# Side-chain swaps in a minibinder against a putative pre-16S rRNA nuclease

An isoleucine sits at the end of a loop in the target, a putative pre-16S rRNA nuclease from Bacteroidota, offering a binder both a hydrophobic side chain to cover and a backbone to hydrogen-bond with. Variants of a 75-residue minibinder were compared at this site. All structures and binding changes described here were computed, not measured in the laboratory.

Target sequence: MGRIIGLDYGIKKTGISVTDPLQIIVNPLTVISTDELLAYLIKYAEGEEIEKIVIGEPKHKDGNPVYFEKDIQLFILKLQKHFPEIEIDRQDEDYTSAEAKELIKKLNLKKKKRQDKTLVDKLSSVLILQRYLKHI

Starting binder: MNKEEFEKDLLELLIKLRKKYPDIKGGSMLYDEEGKPAIISSSALEKDIKKIEKELKEYLKKYKDVQIVYIIRPN

Predicted starting complex, target first:
């Protein structure tokens, strides 16, 4: 059984989460520039077995795809070429960023840390994967 | 604290808890800027939450700065 990776794909930055090999704990991994995402995943896969990559599916309020959905689809094609044995799935991410902000308020963290957008992006990627796995 | 050791201990704990409370699906954690863990526990039945929180607190008491945020009820 391999790890599952969760991606909160953004135009500029992507939040990354990962499971343990038993797929019980979802941990935040990092936030990186989206331009570096494929190279990061390639290097990560050298040391870890990846079973699946789950990518968020952000939508507008009216249900239409976000304008960068085409960029996500192109990225998926690159993933499939490089990792033909890894399954790629999508997970609806409606309101995951708002949920991340609410969870941060419940954490007993320093005020400066609560305002950190990197923390929100990391937690959003965790929530995407937790919903996919039906943990929440 | 050693993050790898803490993560291993938490995984072992969740494996044991899932045997006792089969509706537990999984959990997550976040590390603050200083590297101290904050646990964002996930799903459990509402009737079991207080029992699970008690077991988490007892197991994790050797880790002084750990925070349990909440247990999310499954739908």
């Amino acid at each position: 059984m391999g790890r599952i990776i969760g991606l909160d794909y953004g135009i500029k930055k992507t939040g990354i989460s990962v499971t343990d090999p038993l797929q019980i704990i979802v941990n935040p991994l990092t936030v990186i520039s989206t331009d570096e995402l494929l190279a990061y995943l390639i290097k990560y896969a050298e040391g870890e077995e990846i079973e699946k990559i789950v990518i968020g599916e952000p939508k507008h309020k009216d249900g239409n795809p976000v304008y960068f959905e085409k960029d996500i689809q192109l990225f998926i094609l690159k993933l499939q070429k490089h990792f033909p044995e890894i399954e790629i799935d999508r997970q609806d991410e409606d309101y995951t960023s708002a949920e991340a902000k609410e969870l941060i308020k419940k954490l007993n963290l320093k005020k400066k840390k609560r305002q950190d957008k990197t923390l929100v992006d990391k937690l959003s990627s965790v929530l995407i994967l937790q919903r996919y796995l039906k943990h929440i | 604290m050693n993050k790898e050791e803490f993560e291993k201990d938490l995984l072992e704990l969740l494996i044991k808890l899932r045997k006792k409370y089969p509706d537990i699906k999984g959990g997550s954690m976040l590390y603050d800027e200083e590297g101290k863990p904050a646990i964002i526990s996930s799903s459990a039945l509402e009737k079991d939450i207080k029992k699970i929180e008690k077991e988490l607190k007892e197991y994790l008491k050797k880790y002084k700065d750990v925070q349990i945020v909440y247990i999310i009820r499954p739908n």

In the starting design, the binder's first helix lay against that isoleucine, target I24, and its neighbour I25. The binder's first strand ran alongside the target strand spanning I25 to P28, while binder K25, S42 and S43 met target H135 near the C-terminus. Each trial altered the working design, meaning the best variant up to that point.

## Trial 1: S28A+A44V

Binder S28, in the first strand, touched target V26 and hydrogen-bonded to target Q130, while the binder's loop residue A44 had no consistent contact. The model suggested that S28A+A44V raised affinity, and both swaps entered the working design.

A28 rested against the same two residues without the hydrogen bond, V44 remained free of the target, and binder K25 reached target K134. This trial alone could not apportion the gain between the swaps.

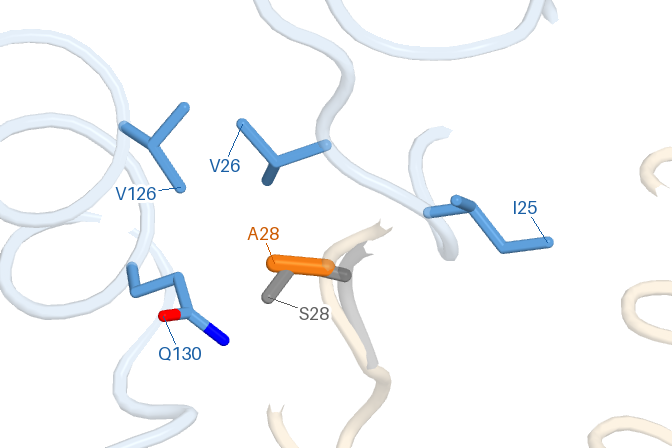
S28A with target I25, V26, V126 and Q130, showing the old side chain in gray, the new one in orange and target residues in blue. In every panel, a dashed line is a polar contact in that particular model; the text counts only contacts that most of the models share.

## Trial 2: A28L

Leucine replaced binder A28, whose methyl group lay against target V26 and Q130. The predicted interface was likely worse than that of the working design, so alanine stayed.

L28 touched target V126 instead, and binder I39 met target L107, but binder K25, S42 and S43 lost contacts with target K134 and H135. The larger side chain may have wedged the binder away from the target's C-terminus.

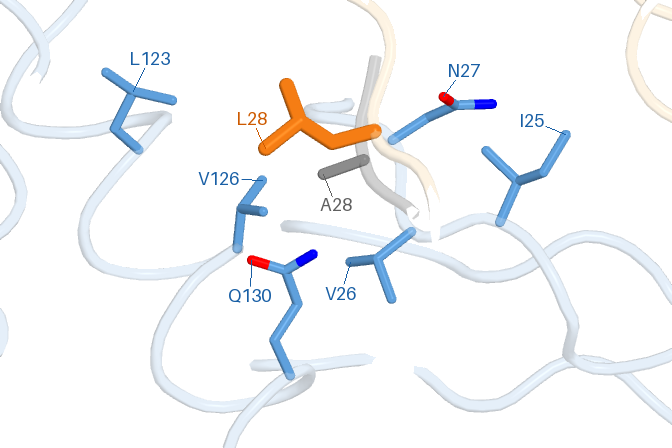
A28L with target I25, V26, N27, L123, V126 and Q130.

## Trial 3: G27N+D32N

Two residues of the binder's first strand became asparagine: G27, which formed backbone hydrogen bonds with target I24 and V26, and D32, which grazed target L109 and K113. Following G27N+D32N, the complex was predicted to be less stable, and the pair was dropped.

N27 kept the backbone bonds, N32 had no lasting contact, and binder R18 met target I24. The same C-terminal contacts were lost as in trial 2. Crowding at position 27 could be responsible, as could removing a negative charge near target K113.

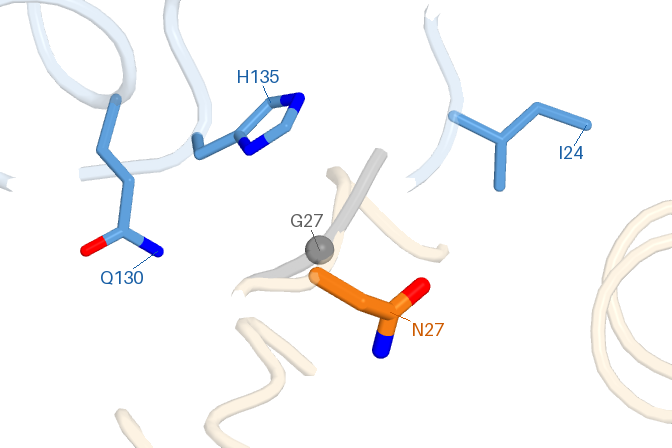
G27N with target I24, Q130 and H135.

## Trial 4: G27A

Binder G27, paired through its backbone with target I24 and V26, was next changed to alanine. The result was a tighter predicted binder than the working design, and G27A was carried forward.

The pairing survived. Binder I40 gained a backbone hydrogen bond to target Q130 and binder R18 touched target I24, although binder L11 left target D20. Alanine is less flexible than glycine and may have steadied the strand while adding little bulk.

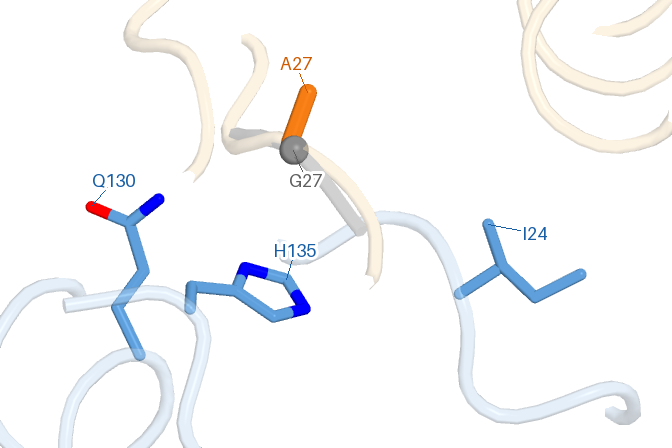
G27A with target I24, Q130 and H135.

## Trial 5: G26Q

Glutamine replaced binder G26, a loop residue just before the first strand that only brushed target I24 and H135. In the predictions, the binder bearing G26Q fell far short of the working design and was set aside.

Q26 formed a hydrogen bond with target H135 involving the backbone, but binder S43 lost its backbone pairing there, and binder A28 and I40 lost their contacts with target Q130. The loop may depend on glycine's small size or its unusual backbone angles.

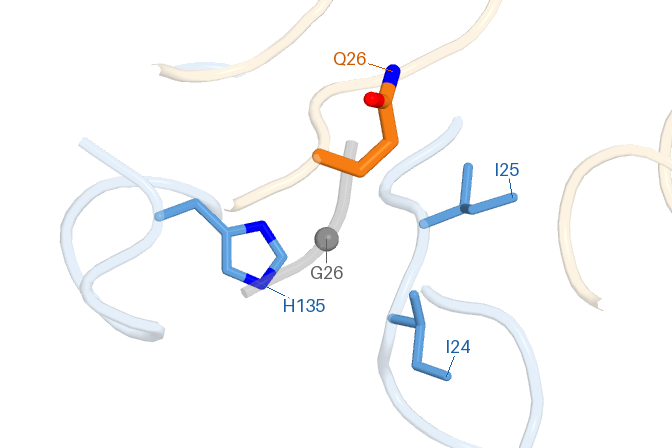
G26Q with target I24, I25 and H135.

## Trial 6: I15E+R18K

Binder I15 and R18, both in the first helix, leaned on target I24. The model suggested that I15E+R18K left affinity about where it was, and neither swap was kept.

E15 still touched target I24, K18 hardly reached it, and binder L11 picked up target L22. Glutamate's methylene groups may have supplied enough nonpolar surface to stand in for isoleucine.

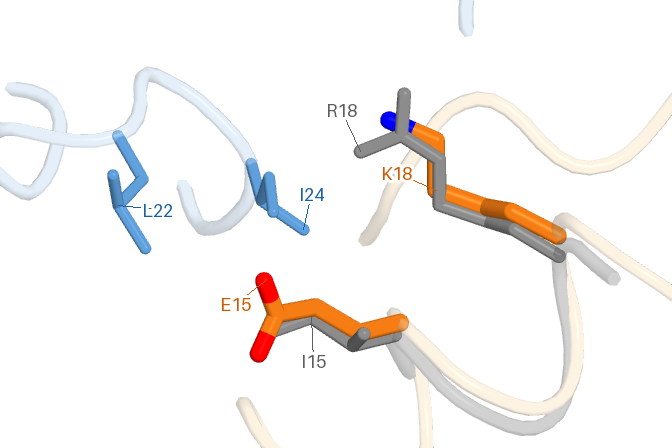
I15E+R18K with target L22 and I24.

## Trial 7: L30V

Binder L30, in the first strand, contacted target P28 and V126 before being shortened to valine. The modelled interface was likely poorer than the working design's, so leucine was retained.

V30 touched target L123 in place of both former partners. Valine generally suits strands, but here leucine's longer reach probably mattered more, bridging a target strand and helix.

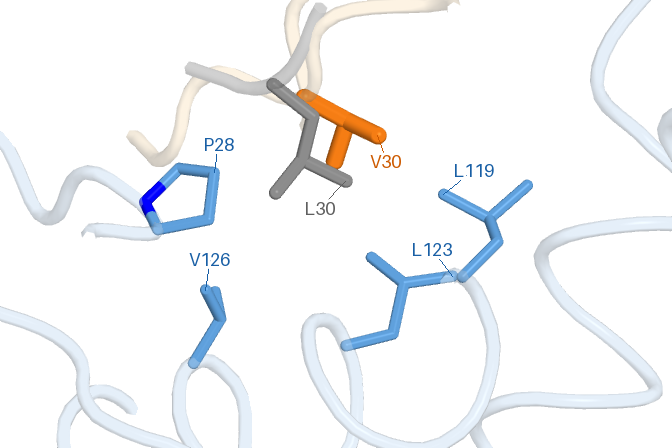
L30V with target P28, L119, L123 and V126.

## Trial 8: R18W+S42Q

Binder R18 lay against target I24, and binder S42, in the second strand, against target H135. After R18W+S42Q, the computed complex was far less stable, and the working design stood.

W18 only skimmed target I24, and Q42 had no regular partner. Binder I15, K25 and I40 also lost their respective contacts with target I24, K134 and Q130, though binder V69 gained target L103. Such scattered losses suggest that added bulk shifted the binder, without showing which swap did it.

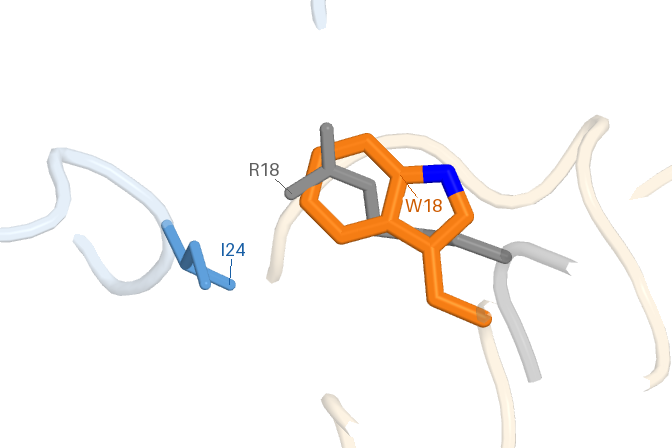
R18W with target I24.

## Trial 9: S43L

Leucine replaced the binder's loop residue S43, which hydrogen-bonded to the backbone of target H135 through both its backbone and its side chain. This variant was expected to bind about as tightly as the working design and was not adopted.

L43 kept the backbone bond and touched target I136. Other additions included a salt bridge between binder E33 and target K113. The new contacts may simply have offset the lost hydroxyl bond.

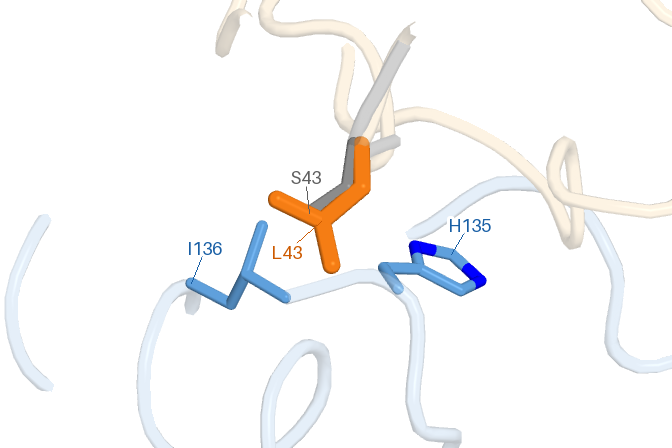
S43L with target H135 and I136.

## Trial 10: A28S

Binder A28, now resting on target Q130, was returned to serine while V44 stayed in place. The binder bearing A28S underperformed the working design in the model, and alanine remained.

S28 touched target V26 and regained its hydrogen bond to target Q130, while the backbone bond from binder I40 to that glutamine disappeared. The hydroxyl may compete for Q130. This reversal isolated a benefit of alanine at position 28, leaving the contribution of V44 unknown.

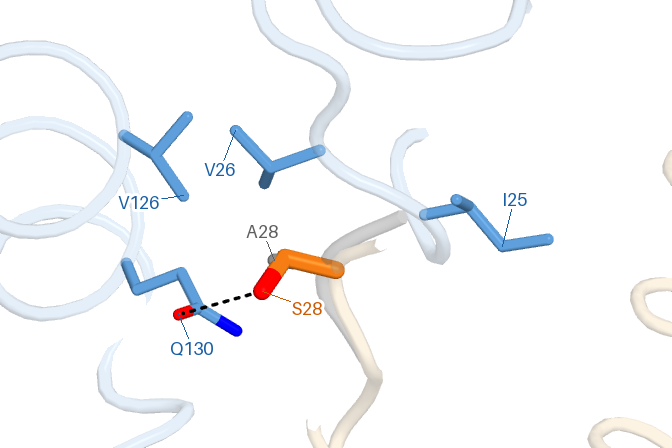
A28S with target I25, V26, V126 and Q130.

## Trial 11: L56Y

Binder L56, in the second helix, had no persistent contact with the target. The model suggested that L56Y increased affinity, and the swap joined the working design.

Y56 made no such contact either, although binder M29 gained a backbone hydrogen bond with target N27. The contacts offer no direct explanation, and an effect on the binder's own fold is only a possibility.

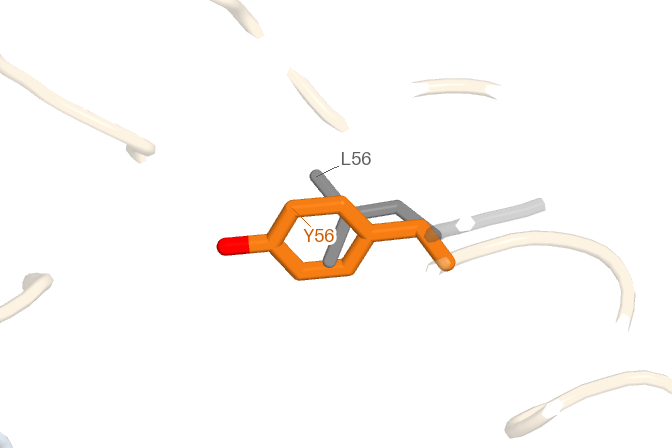
L56Y, with no target residue close enough to be drawn.

## Trial 12: S43W

Tryptophan replaced binder S43, which hydrogen-bonded to the backbone of target H135. The predicted interface was likely on a par with that of the working design, which kept its serine.

Like leucine earlier, W43 paired with the backbone of target H135 and lay against target I136. This position appeared to have room for large side chains without benefiting from them.

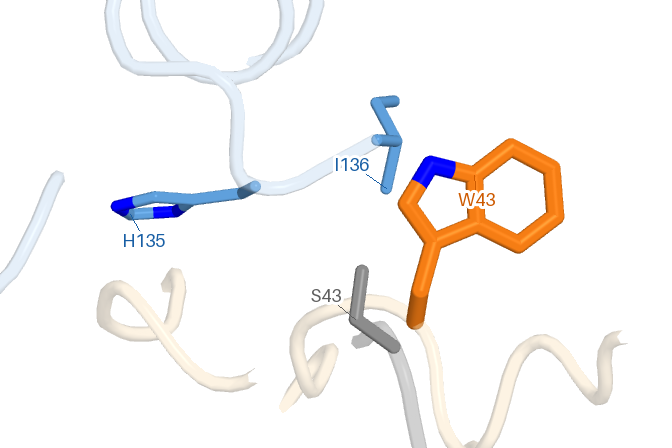
S43W with target H135 and I136.

## Trial 13: E7M

Binder E7, early in the first helix, made only glancing contact with target I25. Following E7M, the modelled complex was about equally stable, so the swap was not retained.

M7 settled against target I25. Along the binder's first strand, Y31 gained a hydrogen bond to target N27 as M29 lost one, and L30 traded target P28 for L119. With binder L10, L11 and L14 already beside target I25, further hydrophobic cover may have added little.

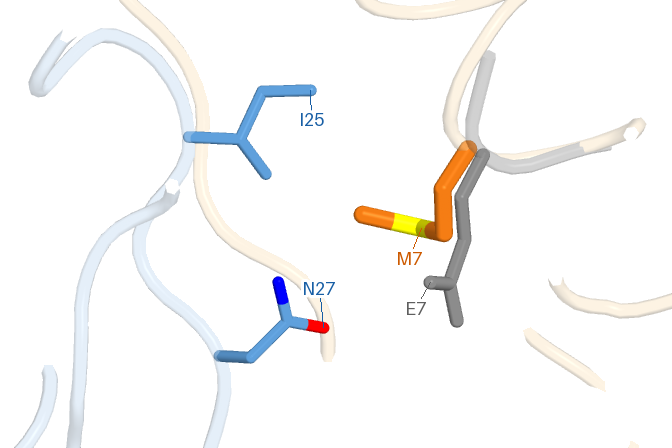
E7M with target I25 and N27.

## Trial 14: R18V

Binder R18, which reached target I24 from the first helix, was changed to valine. The resulting binder was predicted to be about as tight as the working design, and arginine stayed.

V18 no longer held any contact with the target, and the other contacts were unchanged. The arginine's contact therefore seemed dispensable, consistent with the tolerance of lysine in trial 6.

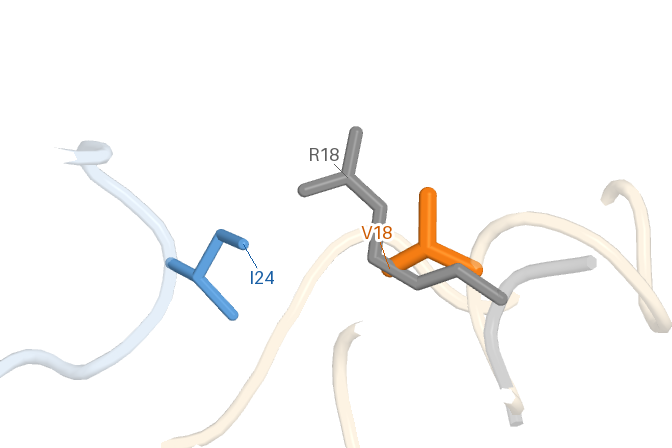
R18V with target I24.

## Trial 15: S42Q

Binder S42, by now only lightly touching target Q130, H135 and I136, became glutamine in a single swap. In the predictions, the binder bearing S42Q performed like the working design and did not replace it.

Q42 found no stable partner. Binder Y31 and I39 gained contacts while I40 and Q67 each lost one. The result points to R18W, or the combination, as the likely source of the large loss in trial 8, although the binder had since acquired L56Y.

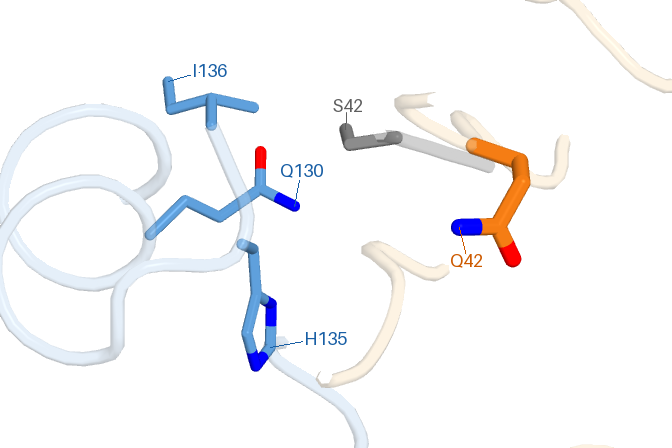
S42Q with target Q130, H135 and I136.

## Trial 16: A28L

Leucine again replaced binder A28, which had only faint contact with target V26, V126 and Q130 now that G27A and L56Y were present. The model suggested that A28L left affinity far lower, and it was rejected.

L28 pressed on target V126 and Q130. Binder A27 and S42 gained hydrogen bonds, but binder K25, M29 and V69 lost interactions with target K134, N27 and L107, respectively. As in trial 2, leucine seemed too large for the space beside the target helix.

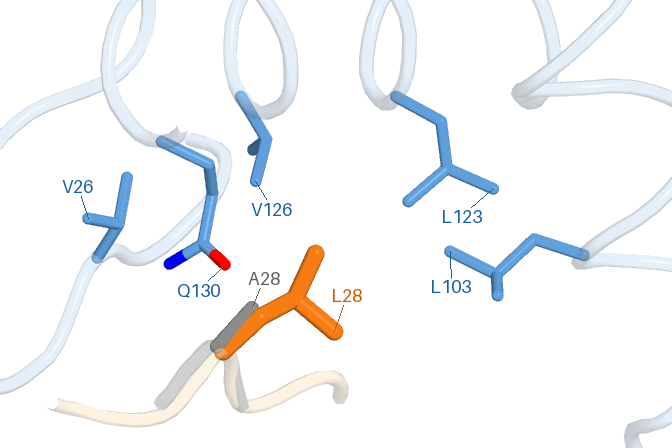
A28L with target V26, L103, L123, V126 and Q130.

## The final design: G27A+S28A+A44V+L56Y

The best design overall was the one formed in trial 11. It ranked far above the start, and its interface was predicted with confidence.

Final binder: MNKEEFEKDLLELLIKLRKKYPDIKGAAMLYDEEGKPAIISSSVLEKDIKKIEKEYKEYLKKYKDVQIVYIIRPN

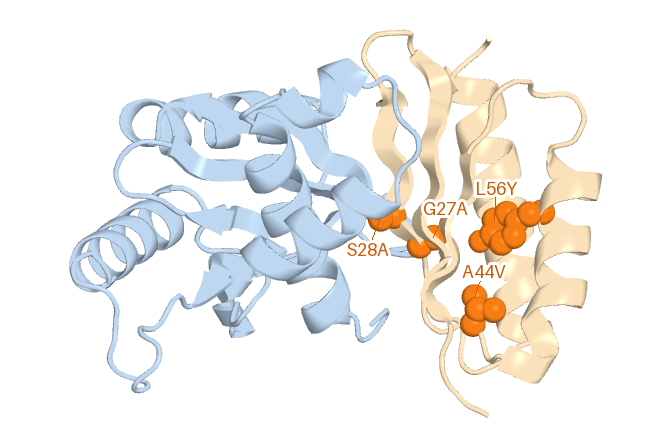
The whole final complex, with the target in pale blue, the binder in pale orange and the side chains that differ from the start as orange spheres.

## What this target wants from a binder

The predictions favor a binder strand that pairs its backbone with target I24 and V26, here through positions 27 and 29, beside a helix whose leucines at 10, 11 and 14 cover the target's I24 and I25 patch. Around this core, binder K25 and S43 held the target's C-terminus, binder I40, Q67 and V69 met the stretch from target L103 to N108, and binder E33 formed a salt bridge with target K113.

Within the binder, the favored side chains are glycine at 26, alanine at 27 and 28, and leucine at 30 for its reach to target P28. Tyrosine is preferred to leucine at 56, for reasons that remain unclear. Positions 7, 15, 42 and 43 tolerated change without predicted gain, as did position 18 with lysine or valine.

The predictions argue against glutamine at 26, serine or leucine at 28 and valine at 30. They also disfavor G27N+D32N and R18W+S42Q, with tryptophan the likelier culprit in the latter pair. Above all, they favor keeping binder positions 26 to 28 small, where the two backbones meet.